# Substitutions in a minibinder against bacterial cytochrome c

The starting design is a 65-residue helical minibinder that lies against a largely helical face of a bacterial cytochrome c. All structures and binding outcomes here come from computation, and none has been measured.

Target: MKRLLPLLLLLAVAPLNAADHSHEHADAPAMEHRKPITLSAEEKAHIHLEMRLFLAGTQKIVTGIAANDMKLVTAAASSLGMAAAHEVPAGLRARLPLEFKKLGQATHQGFDDLARDADSLADANHALRQLGQVMSNCVSCHAMYRLEARAGGK

Starting design: DDDDDEEEAFSRFLDQMQNLLDAFDRNGDDFRALFPGDPDADDPASARADLVRRMQELFRRFQRQ

Backbone model:
Amino acid sequence: MKRLLPLLLLLAVAPLNAADHSHEHADAPAMEHRKPITLSAEEKAHIHLEMRLFLAGTQKIVTGIAANDMKLVTAAASSLGMAAAHEVPAGLRARLPLEFKKLGQATHQGFDDLARDADSLADANHALRQLGQVMSNCVSCHAMYRLEARAGGK
Amino acid sequence: DDDDDEEEAFSRFLDQMQNLLDAFDRNGDDFRALFPGDPDADDPASARADLVRRMQELFRRFQRQ
Repeated sequence: MKRLLPLLLLLAVAPLNAADHSHEHADAPAMEHRKPITLSAEEKAHIHLEMRLFLAGTQKIVTGIAANDMKLVTAAASSLGMAAAHEVPAGLRARLPLEFKKLGQATHQGFDDLARDADSLADANHALRQLGQVMSNCVSCHAMYRLEARAGGK
Repeated sequence: DDDDDEEEAFSRFLDQMQNLLDAFDRNGDDFRALFPGDPDADDPASARADLVRRMQELFRRFQRQ
């Protein structure tokens, strides 16, 4: 139990003209710099569904590693690979920025690589390293983009 | 508004998950040194188990939201 802590320190000091830089929350400025991707409500829902599938599949990978069940790891990673990428409608794909699509492809390929190596090596630490590499793609995409609903495009 | 909150929560989840995985990858056998006072910290197999336990807790916290 850490009752001693840090929230009180944040209120300790008014900046004494150290700089006239940002007066905003650190998290808020990062969100404001993200590039919008304008989608219909249906297209936005499709992206959200894909993100939920990534979450569930990643959770299964972690569960498989915890149980030393590398068959589960292989199956879960395979479900998130390039075969899943073909589920994106062509119209939606055309609206996505090139770098968004490159990160998506790298993510799906990374899960295929993870599945292949889990099947052939059954090495939990290697699978965790590959998961970290995949996760860096997820973090990059979420740092660069935000989804925005098109007006009237329920 | 609800979509913005969900995206922000998911972004924080991804950052926390990556920090754990990155620390594990960078430190190898030294990963346990990042969590002093953890009784499992002295065993290499325990480093992976500790990482996995922490990741599973992140999933549980995020899914409660």

The binder's first helix sets Phe10, Phe13, Leu14, Met17, Leu21 and Phe24 against a surface that includes target Leu55, Leu128, Leu131, Met135 and His142. Its fourth helix covers target Val62, Ala66 and their neighbors. Binder Asp3, Glu7 and Asp25 form salt bridges with target Lys44, Arg34 and Arg129, respectively.

Each candidate carries substitutions in the binder and is compared with the baseline, the best design so far.

## 1. What does S11A+L21I+L51I do?

Prediction: It ranks lower, and the starting design remains the baseline. Ile21 adds contact with target Leu128, Ile51 nearly loses it, and Ala11 stays peripheral. The pose shifts, perhaps because isoleucine branches closer to the backbone, but no single substitution can be blamed.

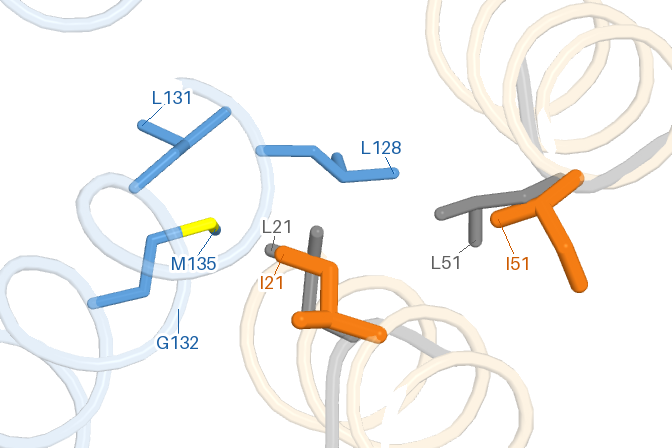
L21I and L51I near target Leu128, Leu131 and Gly132, with old side chains gray, new ones orange and target residues blue. These views use one predicted model apiece and draw its polar contacts as dashes; the text follows the consensus of the predictions, so the two can differ.

## 2. How does M17R fare?

Prediction: It is expected to hurt greatly. Met17 packs against target Met135, whereas the arginine candidate has no reliable pose. Burying a charge in this greasy patch is probably costly.

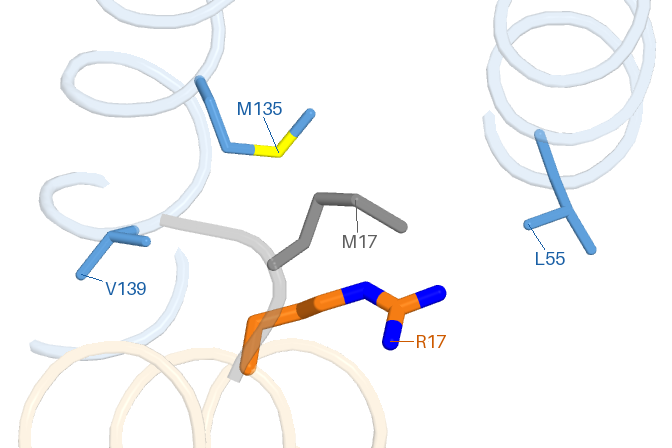
M17R overlaid on the earlier pose, near target Leu55, Met135 and Val139.

## 3. What follows from F13S?

Prediction: The candidate ranks far lower. Phe13 rests on target Leu55, and with serine the model cannot place the binder confidently. A small polar side chain likely leaves that leucine poorly covered.

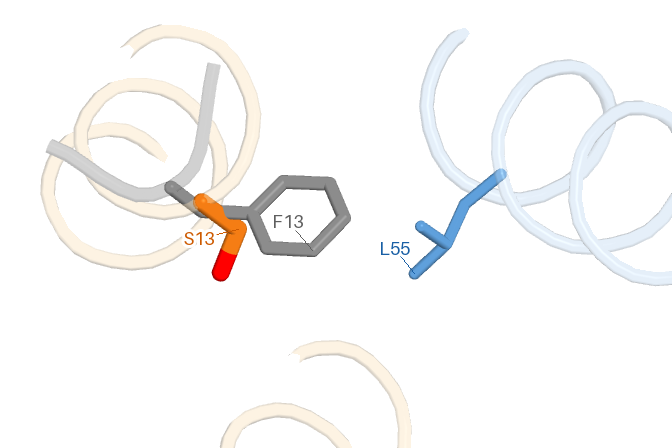
F13S beside target Leu55.

## 4. What is the effect of F10L?

Prediction: It outperforms the starting design in silico and becomes the baseline. Leu10 keeps the ring's contact with target His142 and also reaches target Leu55. The smaller, still hydrophobic side chain may settle more easily between them in this design.

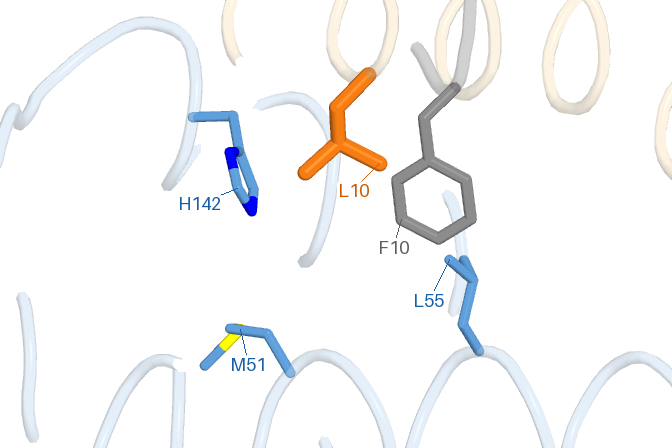
F10L among target Met51, Leu55 and His142.

## 5. How does S11A+D25E+N27F compare?

Prediction: It ranks far lower. In the baseline, Ser11 grazes target His142, Asp25 pairs with target Arg129, and Asn27 has no lasting target contact. Glutamate keeps the charge, yet the candidate has no dependable pose, so contacts cannot identify the cause.

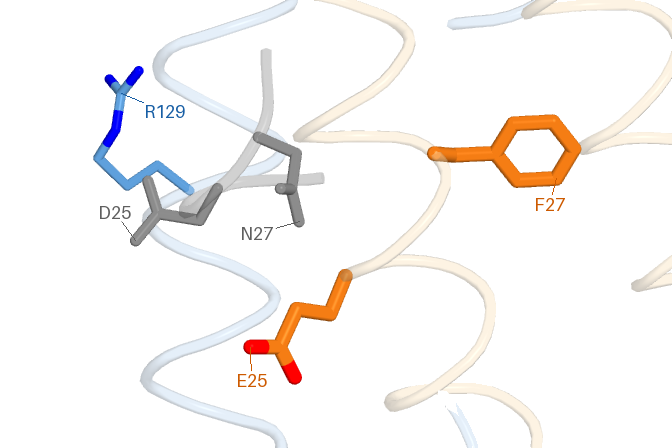
N27F and D25E overlaid on the earlier pose, with target Arg129.

## 6. What happens with E8D+L14F+D15R?

Prediction: The set is expected to help, and it joins F10L in the baseline. Phe14 adds target Met135 to the Cys138 and His142 contacts of Leu14. Arg15 lies against target Val139, which Asp15 only brushes. Asp8 takes over the salt bridge to target Arg34 from Glu7, which now hydrogen-bonds to target His48. Fuller packing may contribute, but the credit is shared.

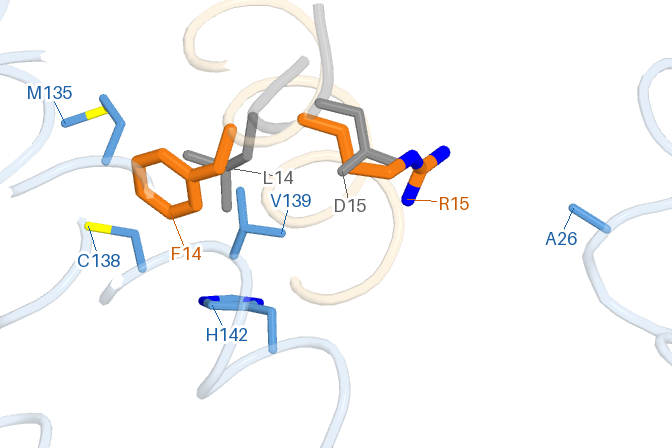
L14F and D15R near target Met135, Cys138, Val139 and His142.

## 7. What does the reversal L10F do?

Prediction: It ranks about level, so Leu10 stays. In this baseline Leu10 packs only against target His142. Phe10 adds target Met51, Arg52 and Leu55, while binder Phe14 loses target Met135. These changes may offset each other, and leucine's earlier advantage appears to depend on its neighbors.

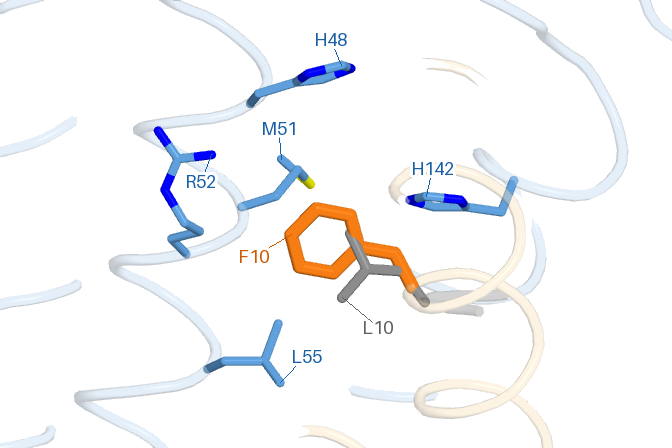
L10F near target Met51, Arg52, Leu55 and His142.

## 8. Does F14Y make a difference?

Prediction: It is predicted to be harmless but no gain, and Phe14 stays. Both rings pack against target Met135, Cys138 and His142, suggesting that the site has room for a hydroxyl without rewarding it.

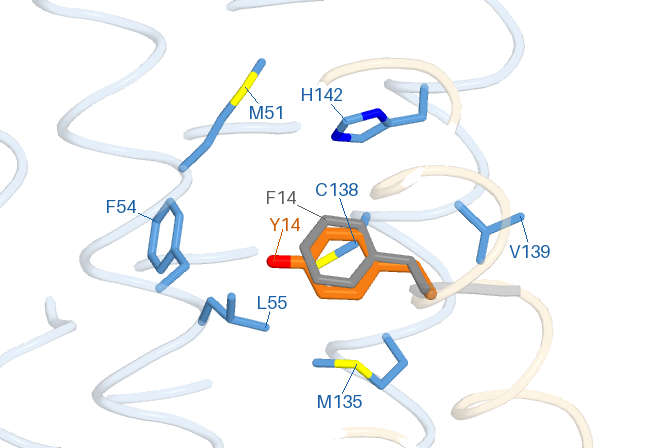
F14Y beside target Met135, Cys138 and His142.

## 9. Where does F14M+F24Y+D25F rank?

Prediction: It ranks roughly even and is not adopted. Met14 keeps target Met135 and Cys138 but loses His142. Tyr24 adds a hydrogen bond to target Asn125. Phe25 trades the salt bridge for packing against target Asn125, Leu128 and Arg129, so that charge pair seems replaceable, at least in this combination.

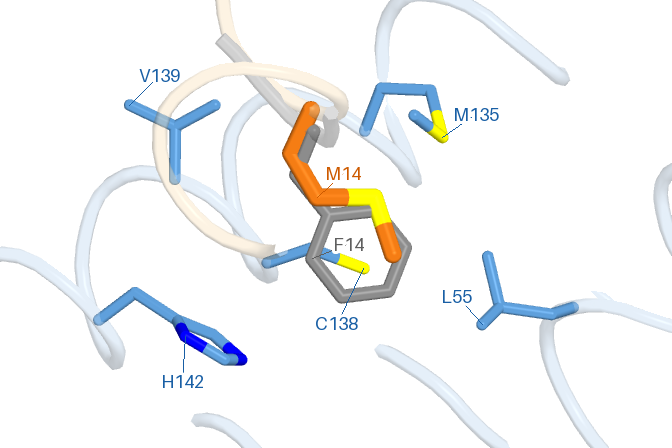
F14M near target Met135, Cys138 and His142.

## 10. What comes of M17F+Q18S+F24S?

Prediction: It underperforms badly in silico. Phe17 extends beyond target Met135 to Thr58, Val62 and Leu131. Ser18 only skims target Ser136 and Val139, where Gln18 packs, and Ser24 gives up target Asn125. Either lost packing from the serines or crowding by the new ring could be responsible.

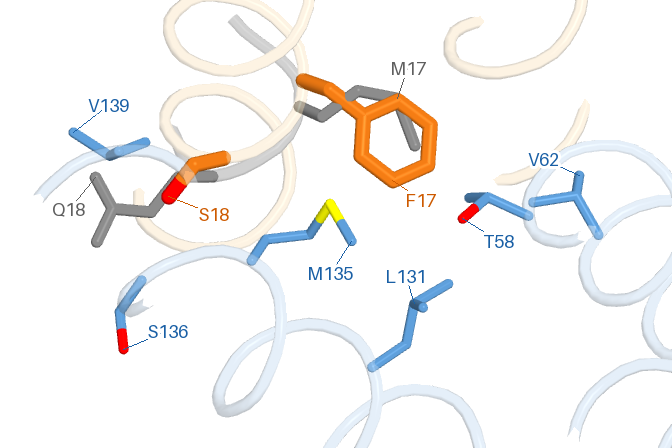
M17F and Q18S near target Thr58, Val62, Met135, Ser136 and Val139.

## 11. How does D3S+S11N+F14D fare?

Prediction: It is expected to hurt severely. No trustworthy pose emerges. Ser3 cannot form the salt bridge to target Lys44, Asn11 enlarges a residue beside target His142, and Asp14 puts a charge where a ring covers target Met135 and Cys138. That charge is a plausible cause, though it is not tested alone.

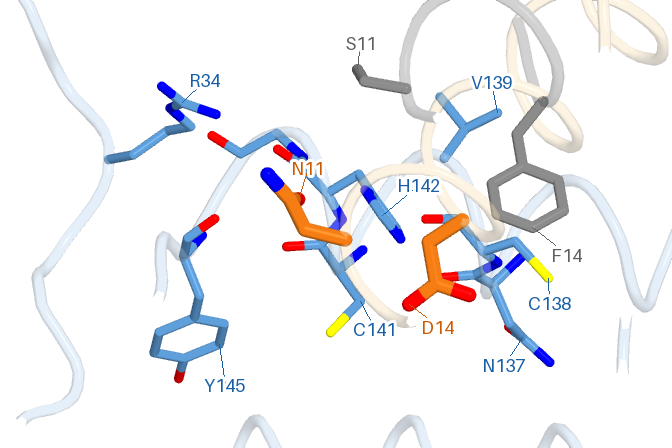
F14D and S11N overlaid on the earlier pose, near target Cys138, Val139 and His142.

## 12. What about F14N?

Prediction: The candidate ranks far lower. Asn14 still touches target Met135 and Cys138 but loses His142, and binder Asp25 loses its salt bridge to target Arg129. Met14 also misses His142 in a candidate that holds level, so asparagine's small size and polarity are the likelier problem.

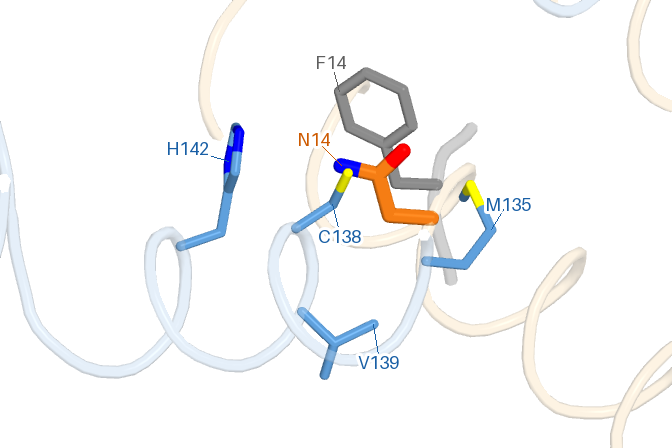
F14N near target Met135, Cys138 and His142.

## 13. What does F24Y do alone?

Prediction: It is predicted to be neutral, and Phe24 stays. Tyr24 keeps the packing against target Asn125, hydrogen-bonds to it and reaches target Leu128. The new bond may merely replace one with water.

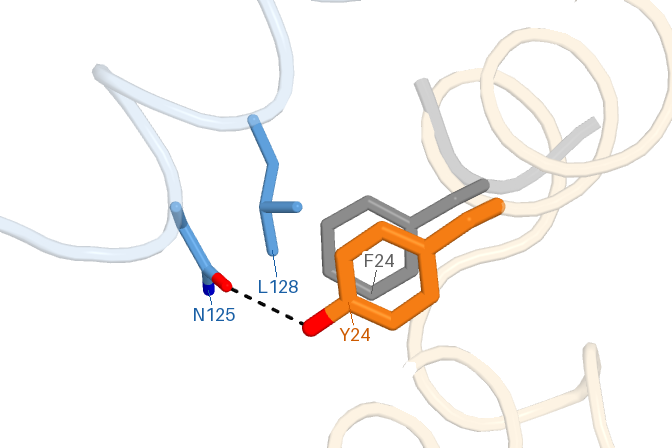
F24Y beside target Asn125 and Leu128.

## 14. How does D3I+F13Q+L21F compare?

Prediction: It underperforms by a wide margin in silico. Ile3 touches target Lys44 without a salt bridge and loses target His48. Gln13 still meets target Leu55, but with a polar side chain. Phe21 keeps leucine's contacts and adds target Met135, while binder Phe24 leaves target Asn125. Any of the substitutions could contribute.

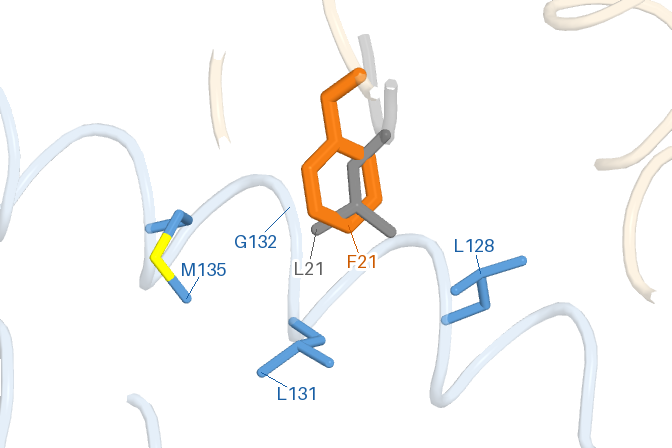
L21F among target Leu128, Leu131, Gly132 and Met135.

## 15. What is the effect of D3K+M17F+L21Q?

Prediction: The set is predicted to be very harmful. Lys3 puts a like charge beside target Lys44, and Phe17 spreads to target Val62 and Leu131. Gln21 hydrogen-bonds to the backbone of target Leu128 but no longer packs against it or Leu131. Binder Phe24 and Asp25 lose their partners too. Repulsion, crowding and buried polarity are all possible causes.

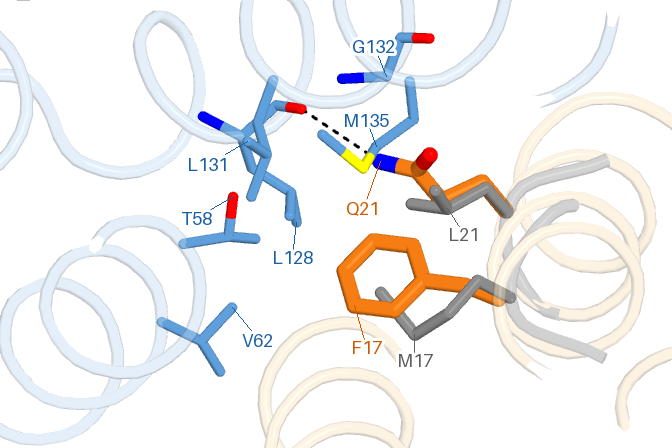
L21Q and M17F near target Val62, Leu128, Leu131 and Met135, with the old binder overlaid on the new pose.

## 16. Where does L10F+R15L+L21F rank?

Prediction: It ranks far below the baseline. Phe10 moves from target His142 to Met51, Arg52 and Leu55, and Leu15 hardly reaches target Val139. Phe21 again extends to target Met135, which binder Met17 loses, and binder Phe24 leaves target Asn125. Since L10F alone is neutral, suspicion falls on the other substitutions.

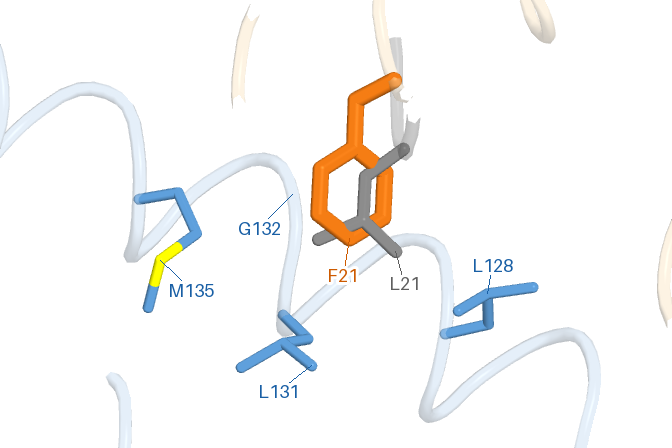
L21F beside target Leu128, Leu131, Gly132 and Met135.

## 17. What happens with L21M?

Prediction: It is expected to hurt substantially. Met21 keeps target Leu131 and Gly132 but exchanges Leu128 for Met135. Binder Phe24 loses target Asn125, and binder Arg48 loses target Ala124. Methionine is also hydrophobic, so shape probably matters here: a longer side chain may unseat this end of the interface.

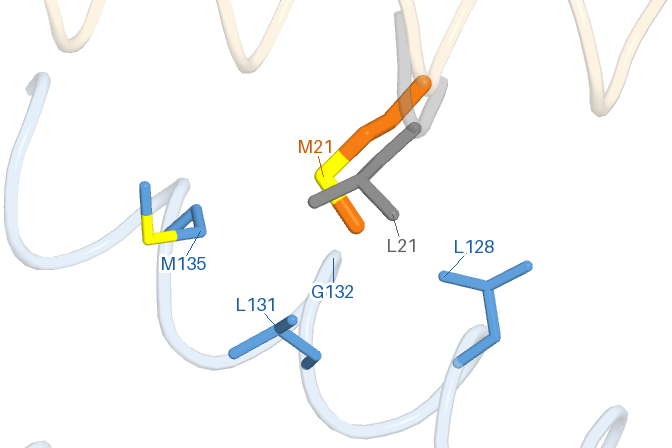
L21M among target Leu128, Leu131, Gly132 and Met135.

## Which design ranks highest?

The best design carries E8D+F10L+L14F+D15R. It outperforms the starting design in silico, with a confidently modelled interface.

Final design: DDDDDEEDALSRFFRQMQNLLDAFDRNGDDFRALFPGDPDADDPASARADLVRRMQELFRRFQRQ

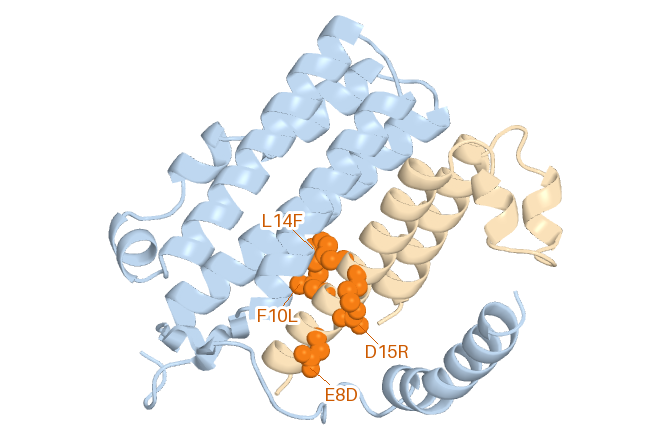
The whole final complex, with the target pale blue, the binder pale orange and side chains that differ from the start as orange spheres.

## What does this target want from a binder?

The predictions favor a hydrophobic stripe along the binder's first helix, with Phe13 on target Leu55 and Met17 on target Met135. Position 14 suits a large, mostly nonpolar side chain over target Met135 and Cys138: phenylalanine, tyrosine or, in one combination, methionine. Position 21 favors leucine against target Leu128, Leu131 and Gly132. Every replacement tried there ranks lower, though only methionine is tested alone.

Binder position 10 accepts leucine or phenylalanine once Asp8, Phe14 and Arg15 are present, and position 24 accepts phenylalanine or tyrosine. At the rim, the best design pairs Asp3, Glu6, Asp8 and Asp25 with target Lys44, Arg52, Arg34 and Arg129, though no bridge is tested in isolation. The fourth helix, including binder Phe59 against target Leu55 and Val62, supplies further packing but is little explored.

The predictions disfavor small polar residues at binder positions 13 and 14, arginine at 17 and longer side chains at 21. Added contacts alone do not ensure a higher rank.